Editing a nanobody against a Megamonas hypermegale helix-turn-helix protein

The target was a helix-turn-helix domain-containing protein from Megamonas hypermegale.

Target sequence: MIHKIDNKALGTKISCFRRLKGYTQAQLAERTGVSLSYIAKIESGLVSNCVSLPVVNDIAKELDISIDDLVDSNKKIIMG

Starting nanobody, numbered sequentially along its chain: EVQLVESGGGLVQAGGSLRLSCVASGITVSSSALAWYRQPPGNERDWVATIYRGISNYADSVKGRFTVSRDNAKNTLYLQMNSLEPEDTATYYCWDAGNDIWGQGTLVTVSS

Structure prediction before any mutation:
Amino acid sequence: MIHKIDNKALGTKISCFRRLKGYTQAQLAERTGVSLSYIAKIESGLVSNCVSLPVVNDIAKELDISIDDLVDSNKKIIMG
Amino acid sequence: EVQLVESGGGLVQAGGSLRLSCVASGITVSSSALAWYRQPPGNERDWVATIYRGISNYADSVKGRFTVSRDNAKNTLYLQMNSLEPEDTATYYCWDAGNDIWGQGTLVTVSS
Repeated sequence: MIHKIDNKALGTKISCFRRLKGYTQAQLAERTGVSLSYIAKIESGLVSNCVSLPVVNDIAKELDISIDDLVDSNKKIIMG
Repeated sequence: EVQLVESGGGLVQAGGSLRLSCVASGITVSSSALAWYRQPPGNERDWVATIYRGISNYADSVKGRFTVSRDNAKNTLYLQMNSLEPEDTATYYCWDAGNDIWGQGTLVTVSS
């Protein structure tokens, strides 16, 4: 069984925690070393591929949360 | 099963106040990342406020007027809304970030 991260759910979680921290998308992009347009695509769930684990980890570190807060939930996401 | 049930919406005059409640089951409110969103008629859902581990933040449009809080004994999230404006008219939803679960929403209508 391959677990895939729901890009929409991931994006909503990142937006939520970024806003809790008080960062703009531009500030998060700067601090994590990715482009502003990529942060915007991530948060909107519009990335065509899975967001890489290094990028997710850097975002989690910058937002002072665990990677599990972004990718792990109490229910599994089933992909076909 | 995680469930979130919002209540407390209604019709209120501009300048008035309402308190919304979100009763949770299947999660512990005190340890969960929880948020309020709102969807104005005919528009997309907008972020209002988030609370997690004693830290909270708010959308600029509601800062100073809205306060998010929790009652851990009742496992309930609240949104206190003061100085309401017609632009605050929306269906308000609570959201559990950990499980990506939304409540059914409660309608707030602010008349001028």

Every structure and effect described here came from computational prediction, and none was confirmed by experiment.

1. With G98F+N99Y, predicted affinity held about level. In the binder's CDR3, Gly98 and Asn99 had only grazed the target. Phe98 now lay against the target's Phe17 and Asp69, Tyr99 met its Lys76, and the binding pose shifted. The added aromatic contact brought no net gain, so the starting design remained the parent sequence, the running best on which each trial was built.

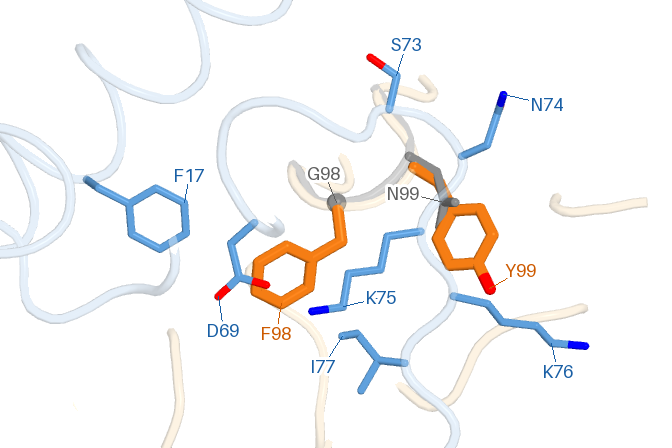
G98F+N99Y with target Phe17, Asp69 and Ser73 through Ile77, showing old side chains in gray, new ones in orange and target residues in blue. The close-ups each come from a single predicted structure, whose polar contacts are dashed; the description keeps to bonds found in a majority of the models.

2. T50I scored below the parent sequence. Thr50, in the binder's CDR2, had rested against Cys16 and Leu20 on a target helix, but with isoleucine the nanobody could not be placed reliably. Those hydrophobic neighbors might seem to suit isoleucine, yet its extra bulk or the missing hydroxyl may have spoiled the fit. Thr50 stayed.

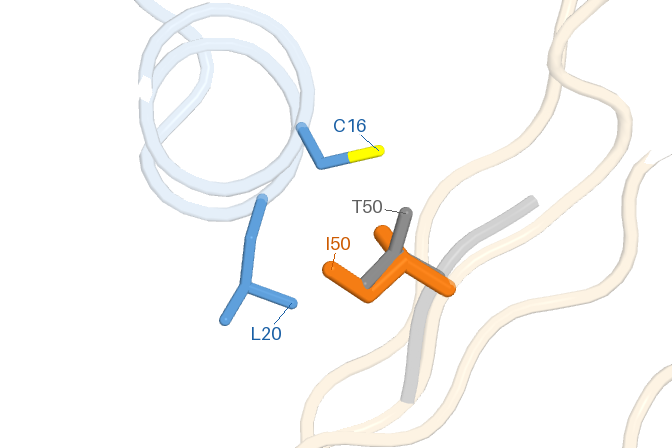
T50I beside the target's Cys16 and Leu20.

3. G98R raised predicted affinity. Where the binder's glycine had hardly reached the target, Arg98 lay against target Asp68 and formed a salt bridge with it, while its backbone hydrogen-bonded to target Lys13. A long, positively charged side chain probably suited this acidic patch. The variant became the parent sequence.

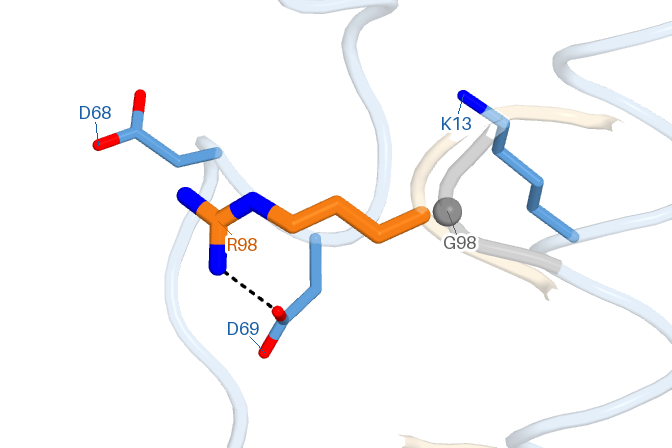
G98R with target residues Lys13, Asp68 and Asp69.

4. Predicted affinity fell with Y52F. The CDR2 ring still touched the target's Phe17 and Leu20, but elsewhere the salt bridge from binder Arg98 to target Asp68 disappeared. Since the edit removed only a hydroxyl, that group may have helped seat the binder, although the contacts at position 52 did not show how. The tyrosine was retained.

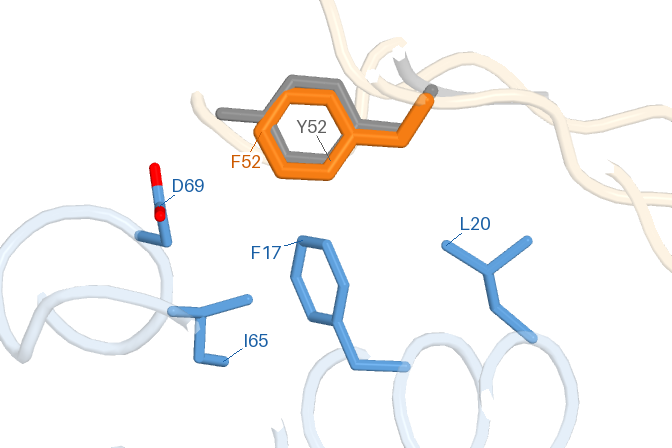
Y52F among the target's Phe17, Leu20, Ile65 and Asp69.

5. N57I also scored below the parent sequence. Asn57, in CDR2, had hydrogen-bonded to the backbone of target Arg19 while touching Leu20. Isoleucine touched both, but its side chain could not make that bond. The binder also lost Thr50's contact with target Cys16, Tyr52's contact with Phe17 and the Arg98 salt bridge. This suggested that the asparagine helped align the wider interface, and it was kept.

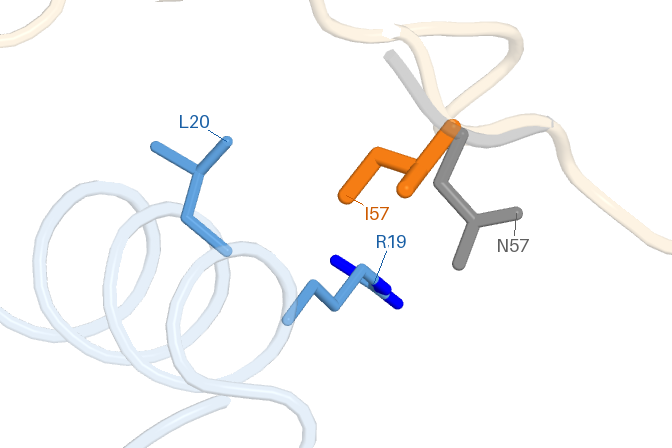
N57I with target Arg19 and Leu20, the old binder superimposed on the new pose.

6. I55V left predicted affinity essentially unchanged. The shorter CDR2 side chain still reached the target's Leu20. The salt bridge between binder Arg98 and target Asp68 vanished here too, at no clear cost, so its loss alone probably did not explain the previous two results. The parent sequence stayed as it was.

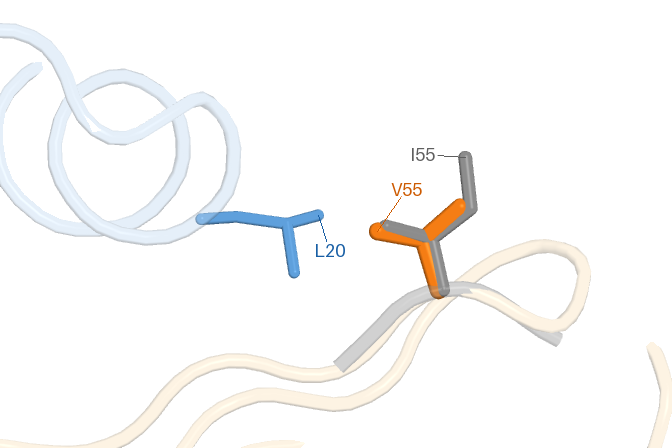
I55V next to the target's Leu20.

7. S56R sent predicted affinity sharply down. The binder's Ser56 had made only glancing contact with target Leu20, yet with arginine there no dependable complex emerged. The contacts offered little explanation, though a large charged residue may have disturbed a stretch of CDR2 whose neighboring positions both touched the target. The edit was dropped.

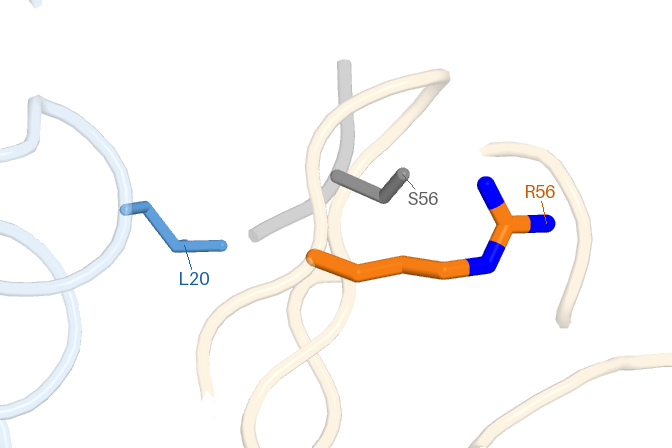
S56R with target residue Leu20.

8. W95V scored far below the parent sequence. Trp95, in the binder's CDR3, had spread across Thr12, Lys13 and Cys16 of the target helix, and the valine variant had no trustworthy binding pose. Valine is hydrophobic too, but probably much too small to replace the broad face of an indole ring. Trp95 remained.

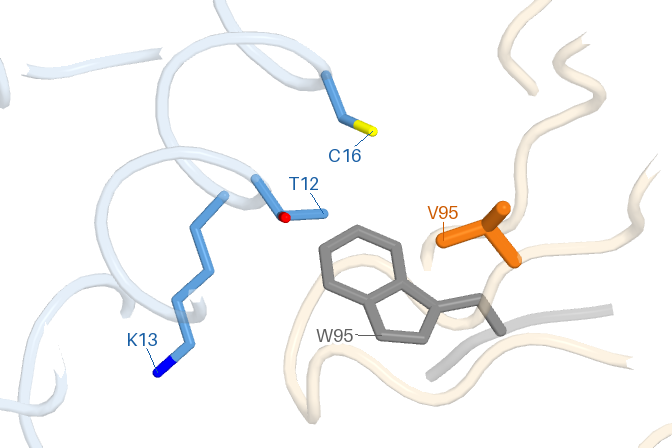
W95V facing the target's Thr12, Lys13 and Cys16.

9. For N57L+D100S, predicted affinity fell steeply. In CDR3, binder Asp100 had touched target Ala9 and sat near the like charge of Asp6, so serine might have eased a repulsion. Leucine, however, could not reproduce Asn57's side-chain bond to the target backbone at Arg19, and the complex could not be modelled with confidence. The result was consistent with N57I, but the two edits could not be judged separately. Neither was kept.

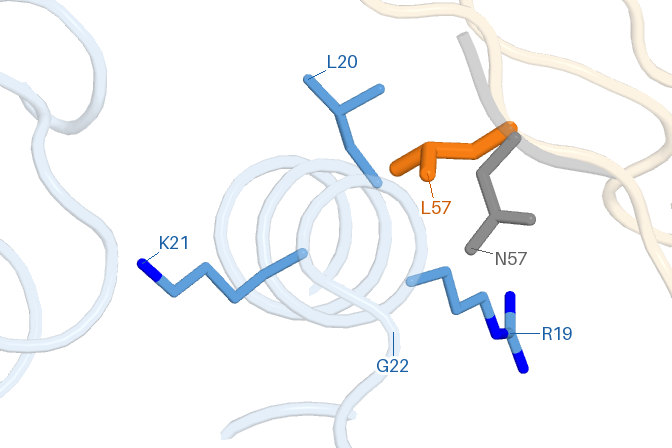
N57L with target Arg19, Leu20, Lys21 and Gly22, the variant overlaid on the earlier design's pose.

10. With I55L, predicted affinity rose. Binder position 55 touched target Leu20 both before and after, so the contacts did not explain the gain. Isoleucine and valine, which had performed alike, both branch close to the backbone, whereas leucine branches farther out and may have fitted the target's leucine more comfortably. Leu55 joined Arg98 in the parent sequence.

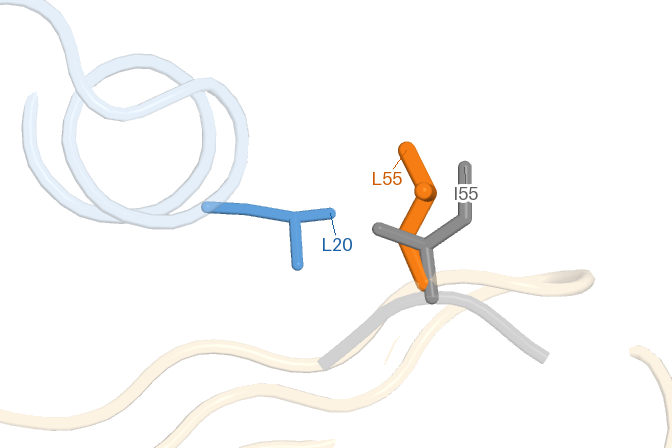
I55L alongside target Leu20.

11. Y52L+L55G scored well below the parent sequence. The binder's Tyr52 had covered target Phe17 and Leu20, and its Leu55 had also met Leu20. With the ring replaced and the other side chain removed, the binder's placement became uncertain. Too little surface may have remained against this hydrophobic patch, though either edit could have been responsible. Both were discarded.

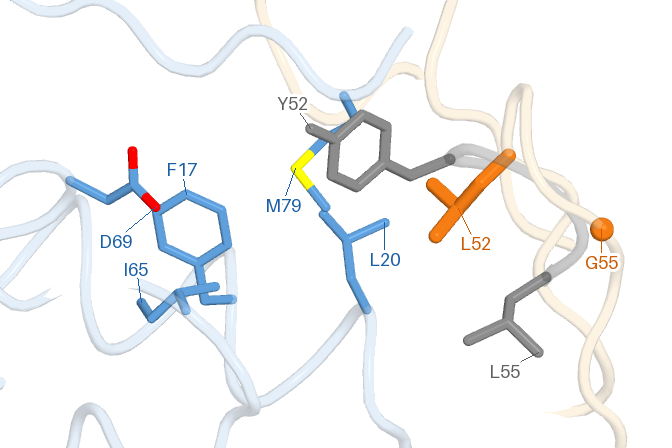
Y52L+L55G with the target's Phe17, Leu20, Ile65, Asp69 and Met79.

12. Predicted affinity dropped with T50V+A97E. In the binder, Val50 kept the contact with target Leu20 but lost the one with Cys16. In CDR3, Ala97 had touched target Phe17, and Glu97 added contact with Lys13 and a backbone hydrogen bond to it. Losing the threonine hydroxyl, as in T50I, or putting a charge against Phe17 could have outweighed those additions. The pair was not carried forward.

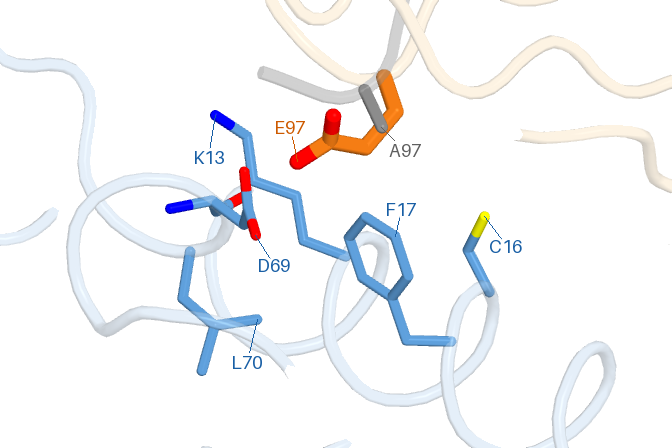
A97E with target Lys13, Cys16, Phe17, Asp69 and Leu70.

13. R53K+A97V scored above the parent sequence. In the binder's CDR2, Arg53 had only brushed target Asp64, whereas Lys53 hydrogen-bonded to the backbone of that loop residue. Val97 kept alanine's contact with target Phe17 and also reached Lys13. Elsewhere, binder Tyr52 gained a hydrogen bond to target Asp69, Arg98 came against that same aspartate, and binder Asp100 no longer sat close to target Asp6. The interface seemed to have settled into a better fit, though neither edit could be credited alone. Both entered the parent sequence.

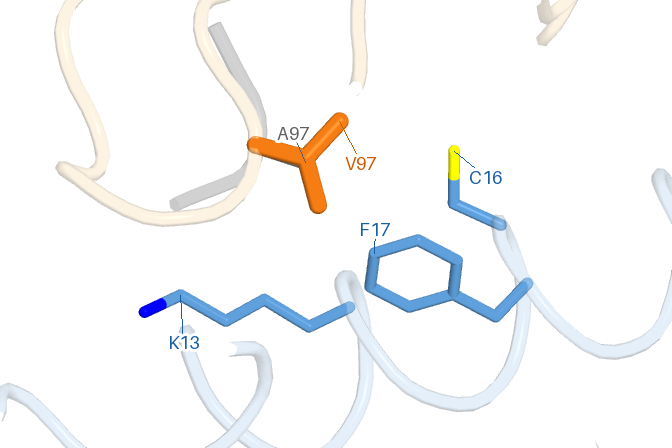
A97V beside the target's Lys13, Cys16 and Phe17.

14. A33M caused a large fall in predicted affinity. Ala33, in the binder's CDR1, had sat directly against target Phe17, and with methionine no reliable arrangement of the two proteins was found. The site probably had room for a methyl group but not a long side chain, even a hydrophobic one. Alanine stayed.

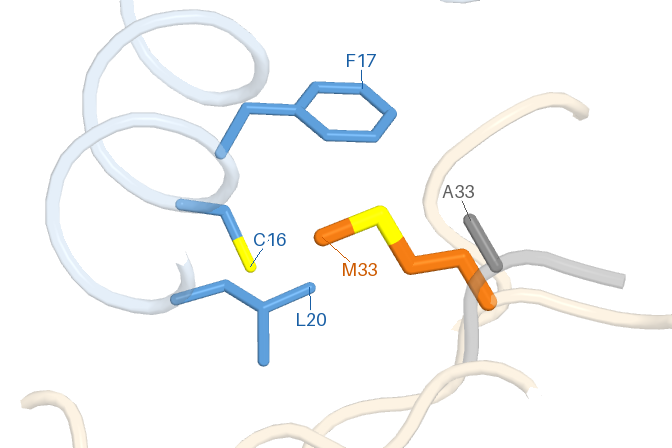
A33M with target Cys16, Phe17 and Leu20.

15. A35V+I51F scored far below the parent sequence. In CDR1, Val35 made fuller contact with target Cys16 than alanine had, while in CDR2, Phe51 lost isoleucine's faint touch on target Leu20. Binder Thr50 exchanged its packing against Cys16 for a hydrogen bond to that residue's backbone, and Val97 gained a backbone bond to target Lys13. But binder Leu55 left target Leu20, and Arg98 lost its packing against Asp69. Added bulk at either edited position may have displaced these neighbors, and neither edit was retained.

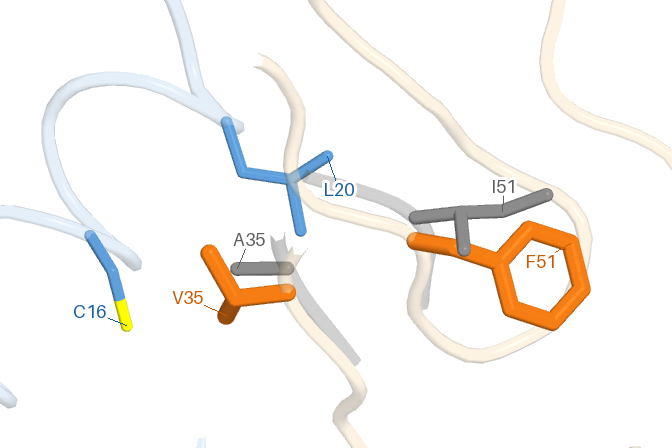
A35V+I51F with the target's Cys16 and Leu20.

16. Predicted affinity declined with K53V. The binder's lysine had reached the backbone of target Asp64, but the short, nonpolar valine made no lasting contact. Next door, binder Tyr52 lost both its contact with target Ile65 and its hydrogen bond to Asp69. Lys53 therefore seemed to help hold this part of CDR2 against the target, and it was kept.

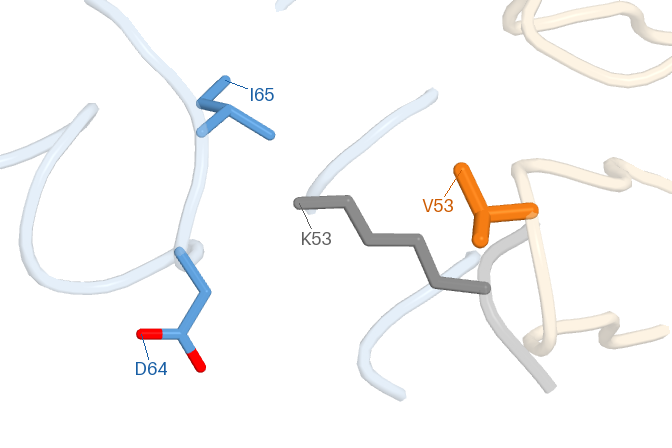
K53V near target Asp64 and Ile65.

17. A35N lowered predicted affinity greatly. Binder Ala35 had lain just within reach of target Cys16, and the asparagine variant yielded no convincing pose. A larger, polar group may have been hard to accommodate there. Together with the trial containing A35V, this hinted that position 35 had little room to spare. The edit was set aside.

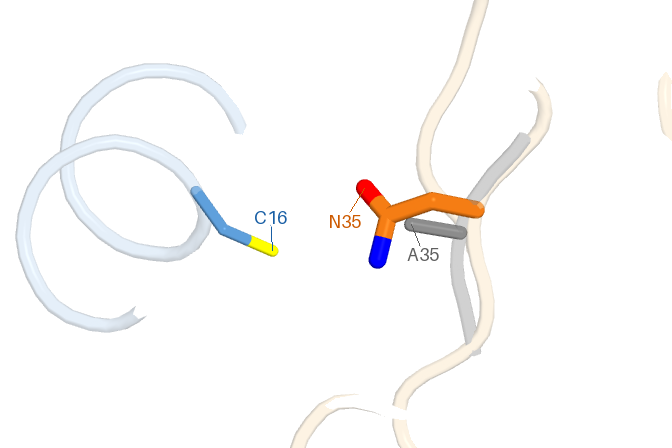
A35N next to the target's Cys16.

The best design overall came from trial 13 and carried R53K+I55L+A97V+G98R. Its predicted affinity was far above that of the starting nanobody, and its interface was modelled with confidence.

Final sequence: EVQLVESGGGLVQAGGSLRLSCVASGITVSSSALAWYRQPPGNERDWVATIYKGLSNYADSVKGRFTVSRDNAKNTLYLQMNSLEPEDTATYYCWDVRNDIWGQGTLVTVSS

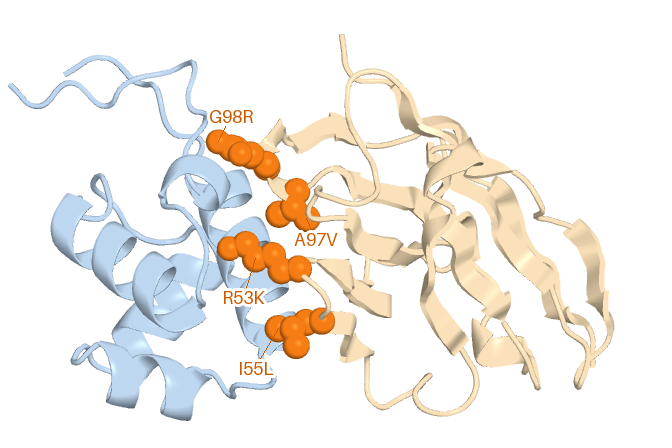
The whole final complex, with the target in pale blue, the binder in pale orange and side chains that differ from the start as orange spheres.

For this target, the predictions favored a close, largely hydrophobic fit along the helix from Thr12 to Leu20. On the binder, that meant a broad tryptophan at 95 over target Thr12, Lys13 and Cys16, a small alanine at 33 against Phe17, threonine at 50 against Cys16 and Leu20, and leucine at 55 against Leu20. Val97 also covered target Lys13 and Phe17, though it was never tested alone. Framework Trp47 lay against target Arg19 and was never varied.

Around that patch, the predictions favored polar groups able to reach specific partners. Binder Asn57 bonded to the target backbone at Arg19, and Lys53 to the backbone at Asp64. Tyr52 offered its ring to target Phe17 and Ile65 and a hydrogen bond to Asp69. Arg98 supplied positive charge beside target Asp68 and Asp69, forming its salt bridge with Asp69 in the final model.

The predictions argued against shrinking the binder's Trp95, enlarging Ala33, Ala35 or Ser56, and replacing Thr50, Tyr52, Lys53 or Asn57 with purely nonpolar residues. They favored side chains that fitted the available space and preserved their neighbors' contacts over those that merely added hydrophobic surface.